Client: The target is the TrmB N-terminal domain-containing protein, a transcription regulator from Natronococcus: MGRTGEGASPIENPFVAGSTAERLYELLDRTNGARTAAELAARADRDRGAVRETLESFAALGIVTERRGPPSTYERNDRRFPRSEDGAAVLARERSLEELEARMDVLVDRVWRYQRRYDAETPLGVDGRTVDITPAALADWETARAELQRCERARRLRLREMVSGVESEEQR

My starting minibinder is: NDFWKILAKDLTIPELKVTLAEVQATYKEVYASNPIFPEDALTPLYVAIQVAKKKIAKLEREEAQ

Folding the sequences together gives this model.
């Protein structure tokens, strides 16, 4: 259980729970491309001024890269602050939509079989008093879940890039 | 949360279609409510959606034969 799992993200959120910084850091982990402070504030459901101030602090810390303009845009510095979804962007570049969907189908079946066999929605839900599960099975189930999530993110990135290539969604 | 238990039962095509619609609606609500919502909640719903679809397709093929 301690080898892998949802808690093994490259950089855990270092900010105070409930703060604007915590919410913005989590949002940036799931956001691709450069965004304005207004866009990020709307998505975070936070005050625009607070978000702008936080983004300036993030830029000073190297968490984001600022591109000046009317308006300025901010993009997560993935090189220094790797995402919890590590590998999704690579997967999106290396695989076709069809290949991603075929892999997701295999992973859905594997996760479903674990759910049925161990009578739980997720590995954390397994009742160890009534069901005997090996560390190897737990690890494989967690790996399948993580890969499925990565494929889901890659699929979204690929579909978003296809739309962006036709329309300039990143322009204001 | 309990969609995986419901889908483990032997459901009819109409029951599966109702369940599928409910899971899809739940997925949309979770997705729309907060873009920073952990994917841990979305992935089990995605699995349930795909399982329901597969069960429907299998039963419809069997009826067509």
């Amino acid at each position: 259980m301690g080898r892998t799992g949802e808690g093994a993200s490259p950089i855990e959120n270092p900010f105070v729970a409930g703060s604007t910084a915590e919410r913005l850091y989590e949002l940036l982990d799931r956001t691709n491309g450069a965004r304005t402070a207004a866009e990020l504030a709307a998505r975070a459901d936070r005050d625009r001024g607070a978000v702008r101030e936080t983004l300036e602090s993030f830029a000073a810390l190297g968490i984001v890269t600022e591109r000046r303009g009317p308006p300025s845009t901010y993009e997560r510095n993935d090189r220094r602050f790797p995402r919890s979804e590590d590998g999704a962007a690579v997967l999106a570049r290396e695989r076709s939509l069809e290949e991603l969907e075929a892999r997701m189908d295999v992973l859905v079946d594997r996760v479903w079989r674990y759910q049925r066999r161990y009578d739980a929605e997720t590995p954390l839900g397994v009742d160890g008093r009534t069901v005997d599960i090996t560390p190897a099975a737990l690890a494989d189930w967690e790996t399948a879940r993580a890969e499925l999530q990565r494929c889901e993110r890659a699929r979204r990135l690929r579909l978003r890039e296809m739309v962006s290539g036709v329309e300039s969604e990143e322009q204001r | 949360n309990d969609f995986w238990k419901i889908l483990a039962k032997d459901l009819t095509i109409p029951e599966l279609k109702v369940t599928l619609a409910e899971v899809q609606a739940t997925y949309k609500e979770v997705y729309a409510s907060n873009p920073i919502f952990p994917e841990d909640a979305l992935t089990p719903l995605y699995v349930a959606i795909q399982v329901a679809k597969k069960k429907i397709a299998k039963l419809e093929r069997e009826e067509a034969q």

Where does it sit?

Consultant: Every structure and outcome here is computed, not measured. Binder helix 3 lies against two target helices, with Y46, V47 and V51 on a hydrophobic patch formed by target M104, V108, V111, W112 and L148. Charged residues flank this patch, and binder W4 reaches the target loop at D119 to E121.

Client: Is K54M predicted to be an improvement or a regression?

Consultant: A large regression, with no reliable pose. K54, on helix 3, forms salt bridges with target D105 and D109. Methionine has similar reach but no charge, which probably leaves both acids without a partner.

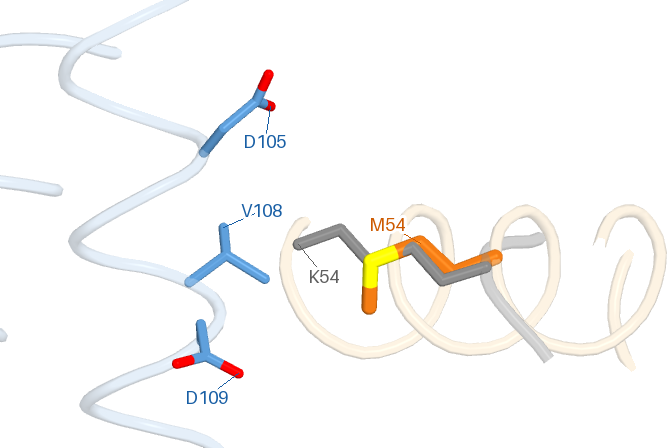
K54M near target D105, V108 and D109, with the old side chain gray, the new one orange and target residues blue. Throughout, dashed lines are the polar contacts of just the one model drawn; some don't hold up in repeat predictions, and the text doesn't count them.

Client: Does Y46W weaken or strengthen predicted binding?

Consultant: It weakens it sharply, and the binder finds no convincing position. Y46 nestles among target M104, V108, L148 and E152. Tryptophan is aromatic too, but its double ring may not fit there.

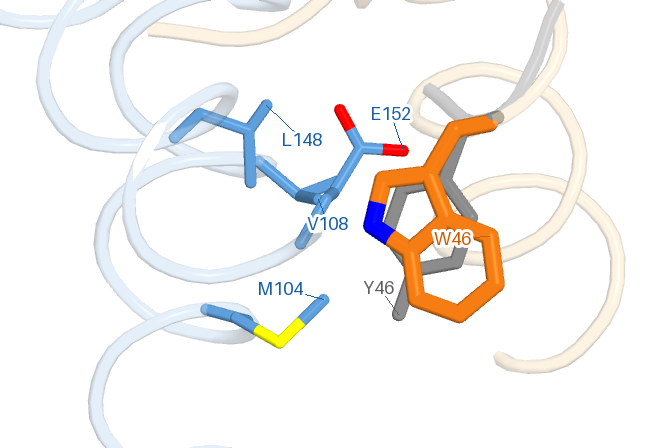
Y46W laid onto the earlier pose, beside target M104, V108, L148 and E152.

Client: Would I36G+D40I+Y46E be a step backward?

Consultant: Yes, predicted binding worsens greatly. Binder loop position 36 makes no lasting contact either way. In a shifted pose, I40 on helix 3 meets target F15 and Y25. E46 pairs with target R155, but gives up the tyrosine's packing and sits near the like-charged target E152. I suspect that exchange, though no edit is isolated.

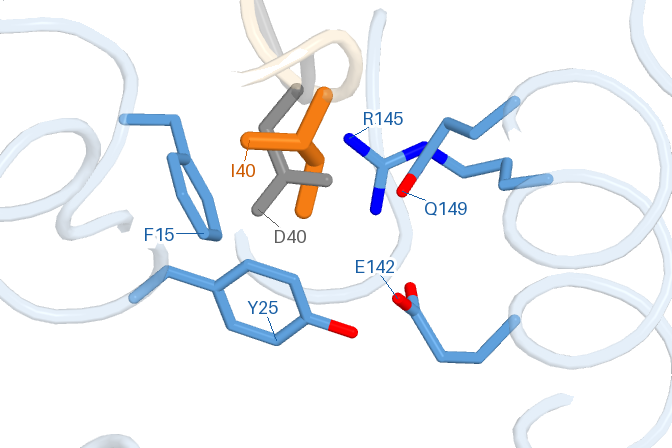
D40I, with the old binder laid onto the new pose, near target F15, Y25, R145 and Q149.

Client: What happens to affinity with I36W+D40R+V51W?

Consultant: Predicted affinity falls steeply, leaving no dependable pose. Arginine puts a positive charge where D40 grazes target R145, and tryptophan may crowd target W112, on which V51 rests. Either could hurt, as could the added bulk in the binder's loop.

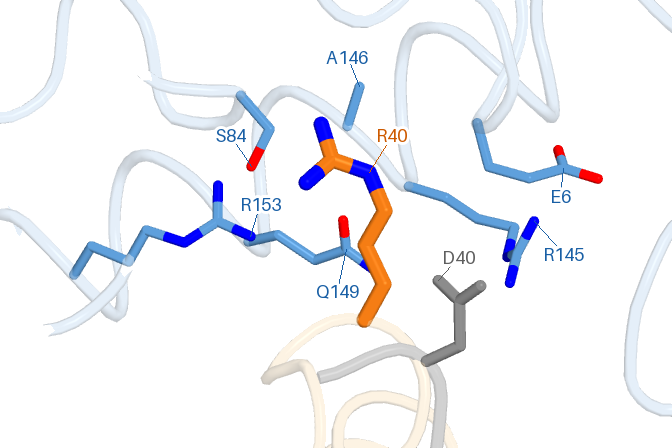
D40R laid onto the earlier pose, near target R145, Q149 and R153.

Client: Is Y31D an improvement or a regression?

Consultant: A predicted improvement, and it becomes the current lead. On helix 2, Y31 only brushes target R156, whereas aspartate forms a salt bridge with it. The pose shifts, and binder Y27 replaces T43 in hydrogen bonding to target E152. An acid plausibly suits this arginine-rich edge.

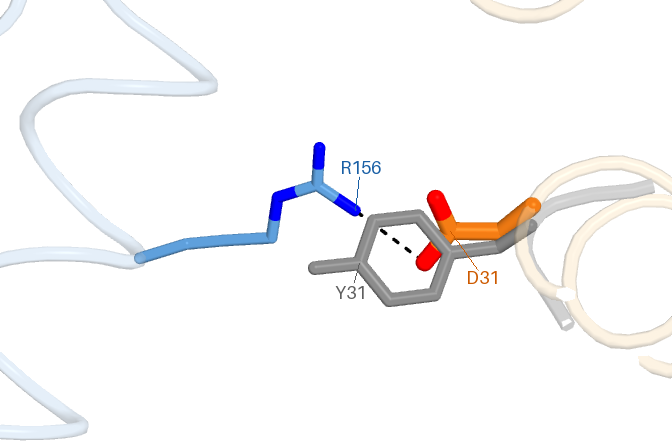
Y31D beside target R156, with the old binder laid onto the new pose.

Client: Does Y46R+V51A weaken or strengthen the current lead's binding?

Consultant: It weakens it, by prediction. R46 keeps much of the tyrosine's packing and bridges to target E101 and E152, but loses target L148 and approaches the positive target R155. A51 still touches target W112 with a smaller side chain. The new salt bridges apparently do not repay these changes.

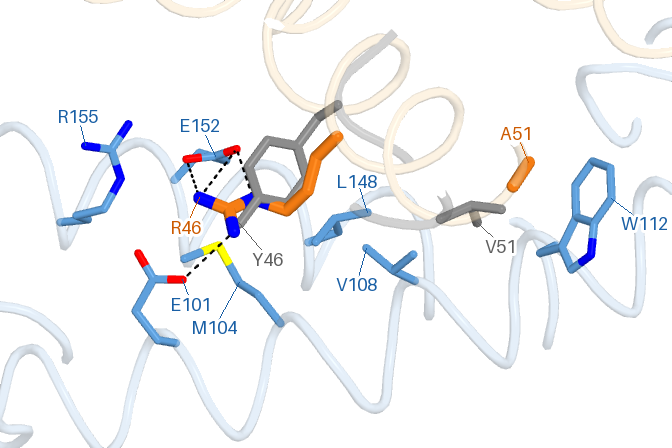
Y46R+V51A among target E101, M104, V108, W112, L148, E152 and R155.

Client: Would E39D be a step backward?

Consultant: Yes, modelled binding worsens. In the current lead, E39 on helix 3 bridges to target R30 and R43 and lies against target R145. The shorter aspartate turns to target Q149 and R153, while binder V47 loses target W112. In this setting, the extra reach seems useful.

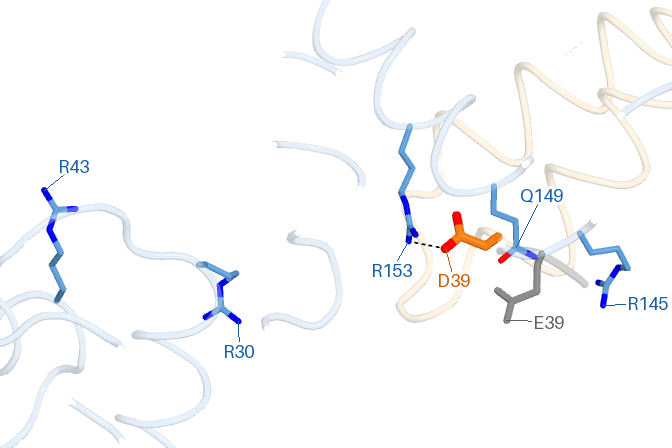
E39D with target R30, R43, R145, Q149 and R153.

Client: What happens to affinity with L7F+L42F+Y46I?

Consultant: The predicted affinity drops a long way. Both phenylalanines, on helices 1 and 3, only skim the target, as the leucines do. I46 keeps target L148 and E152 but misses M104 and V108. An underfilled site is a likely cause, although three edits share the result.

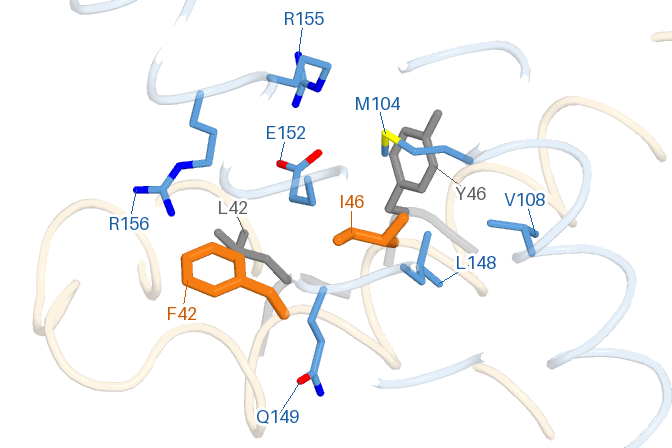
Y46I and L42F near target M104, V108, L148, Q149, E152 and R156.

Client: Is V47D an improvement or a regression?

Consultant: A severe predicted regression, with no settled pose. V47 sits against target V108, V111 and W112. Aspartate there would probably shed its water without finding a positive partner.

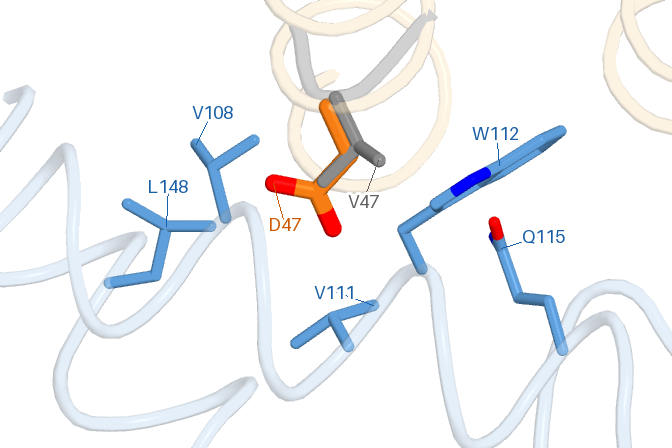
V47D laid onto the earlier pose, facing target V108, V111, W112 and L148.

Client: Does L7S weaken or strengthen binding?

Consultant: It is predicted to weaken it. L7 makes only glancing contact with target W112, and serine has no consistent contact. Binder E39 also loses its bridge to target R30. So small a direct loss explains little; leucine may help support the binder's fold.

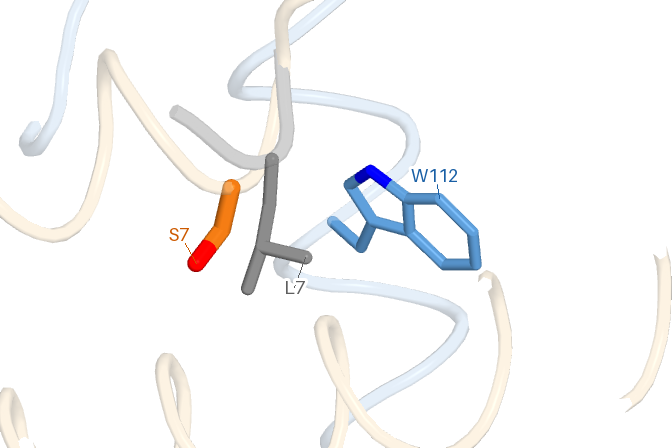
L7S beside target W112.

Client: Would A21E+P44Q be a step backward?

Consultant: No, more like standing still in the predictions, so neither edit is kept. Position 21, on helix 2, stays clear of the target. On helix 3, Q44 retains proline's contact with target E121 and adds hydrogen bonds to that residue's backbone and to target R145. The pose shifts and other contacts go, perhaps cancelling the gain.

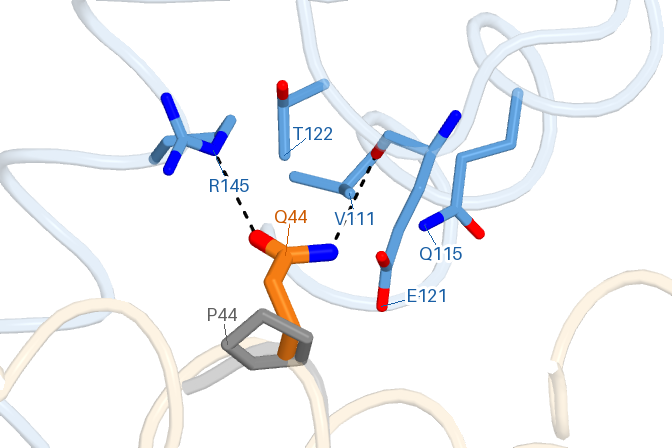
P44Q near target E121, T122 and R145, with the old binder laid onto the new pose.

Client: What happens to affinity with W4K+D40E+V51F?

Consultant: Computed affinity plunges, and no credible pose remains. Lysine removes the broad ring lying on target Q115 and D119 to E121, while phenylalanine may crowd target W112. Position 40, which bridges to target R43 and R145 in the current lead, keeps its charge. I suspect the first two changes, without being able to separate them.

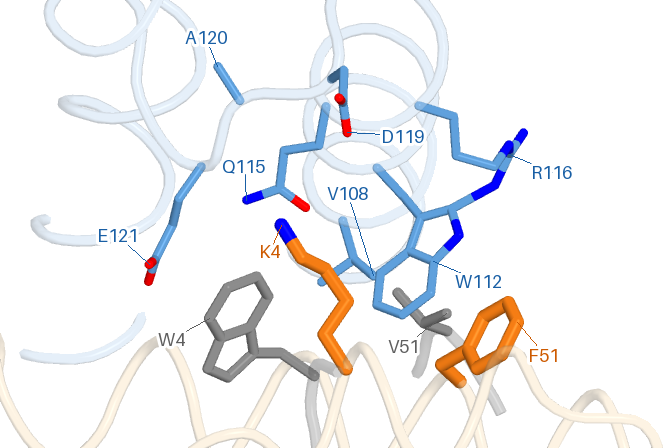
W4K and V51F laid onto the earlier pose, near target W112, Q115, D119, A120 and E121.

Client: Is L7P+E39D an improvement or a regression?

Consultant: A large predicted regression. P7 does rest on target W112, but proline may distort helix 1. D39 loses the glutamate's salt bridges and makes only a backbone hydrogen bond to target Q149. The pair fares worse than E39D alone, which suggests the proline adds harm.

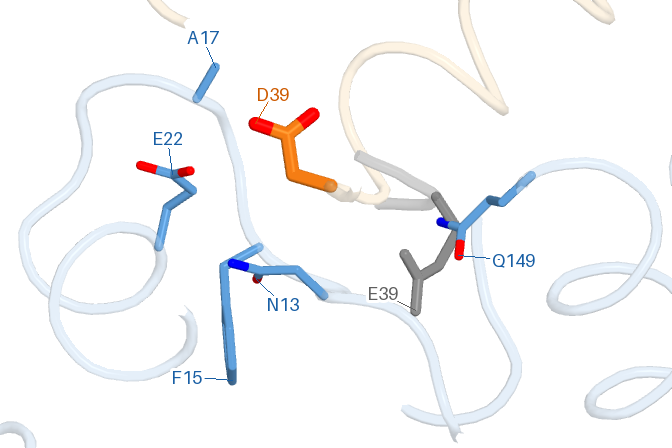
E39D near target N13, F15 and Q149, with the old binder laid onto the new pose.

Client: Does P38K+E39D+P44N weaken or strengthen binding?

Consultant: It strengthens predicted binding, and this design becomes the current lead. The pose shifts, with D39 now bridging to target R153 and R156, and N44 adding a hydrogen bond to target R145. K38 trades proline's contact with target Q149 for an awkward place near target R156 and R160, and binder D31 loses its bridge to R156. Since E39D alone is unfavorable, its effect seems to depend on its neighbors, and the credit belongs to the set.

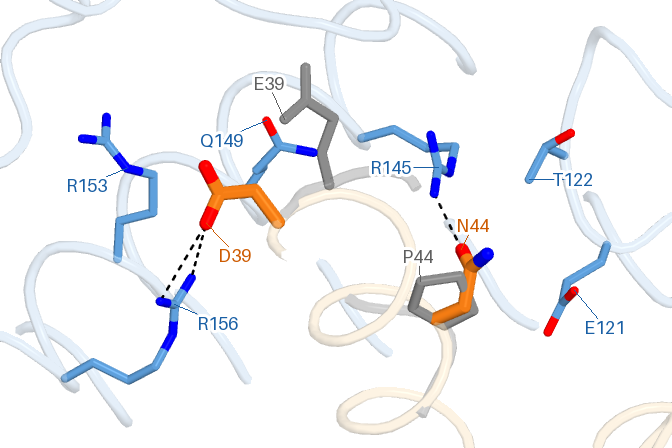
E39D and P44N near target E121, R145, Q149, R153 and R156, with the old binder laid onto the new pose.

Client: Would A8E+K53E be a step backward?

Consultant: No, predicted binding stays level, and the current lead stands. On helix 1, E8 keeps alanine's contact with target R116 and adds W112, but nears the like-charged target D119, so the effects may offset. Position 53, on helix 3, stays off the target.

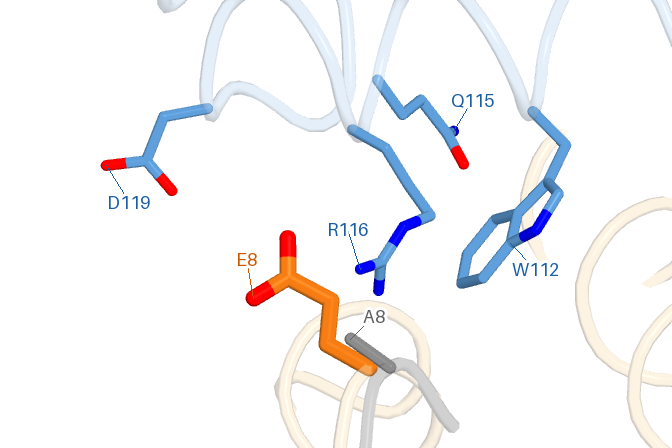
A8E with target W112, Q115, R116 and D119.

Client: What happens to affinity with I36P+D40E?

Consultant: Predicted affinity rises, making this the current lead. P36 gives up isoleucine's contact with target F15. E40 keeps the bridge to target R145 but drops the one to R80, and binder N44 loses its hydrogen bond as the pose shifts. These contacts do not explain the gain; proline might stiffen the binder's loop.

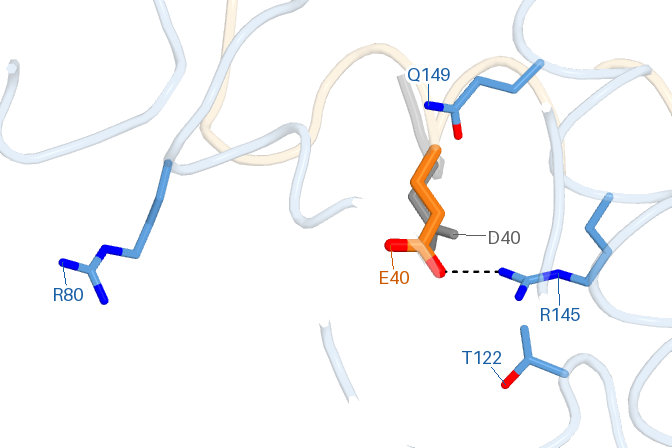
D40E with target R80, T122, R145 and Q149.

Client: Is K38R an improvement or a regression?

Consultant: Neither; it is predicted to perform on par, so lysine stays. Both residues hold a positive charge near target R156 and R160, so any repulsion presumably persists.

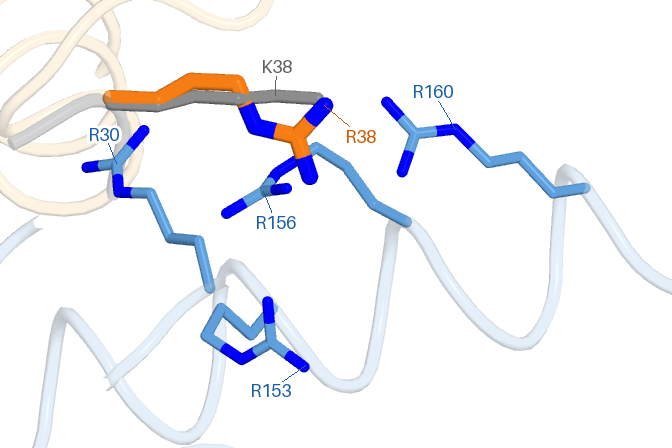
K38R near target R153, R156 and R160, with the old binder laid onto the new pose.

Client: Which design comes out best?

Consultant: The one carrying Y31D+I36P+P38K+E39D+D40E+P44N. It has a confidently modelled interface and is predicted to bind far better than the start. Its sequence is: NDFWKILAKDLTIPELKVTLAEVQATYKEVDASNPPFKDEALTNLYVAIQVAKKKIAKLEREEAQ

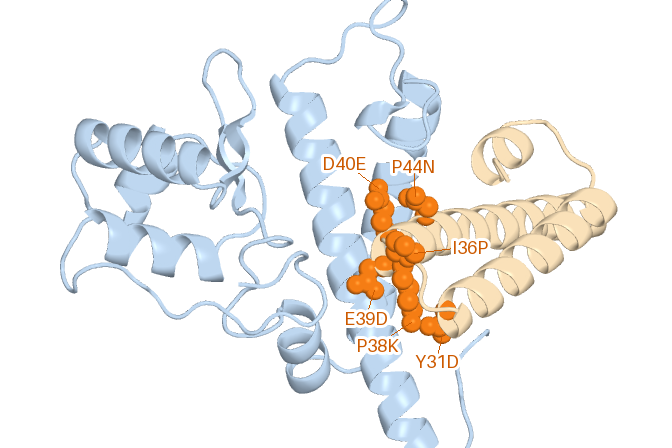
The final complex, with the target pale blue, the binder pale orange and side chains that differ from the start as orange spheres.

Client: So what does this target want from a binder?

Consultant: The predictions favor a closely fitted hydrophobic center with matching charges around it. Keep tyrosine at binder position 46 against target M104, V108 and E152, valine at 47 against target V108 and V111, and lysine at 54 for target D105 and D109. Single edits support those three, as well as leucine at 7. Binder W4 on the target loop and V51 on target W112 also look worth keeping, though they are only changed alongside other residues.

Along the arginine-rich edge, the predictions favor acids. In the final model, binder D31 pairs with target R160, D39 with target R153 and R156, and E40 with target R145. The preferred length at 39 depends on its surroundings, and binder position 44 tolerates a polar amide.

The predictions argue against burying charge at 47, removing it at 54, replacing the tyrosine at 46 or putting proline at 7, and more tentatively against large rings at 51. Judge each edit by the whole pose, because an added salt bridge or hydrogen bond can come at the cost of packing elsewhere.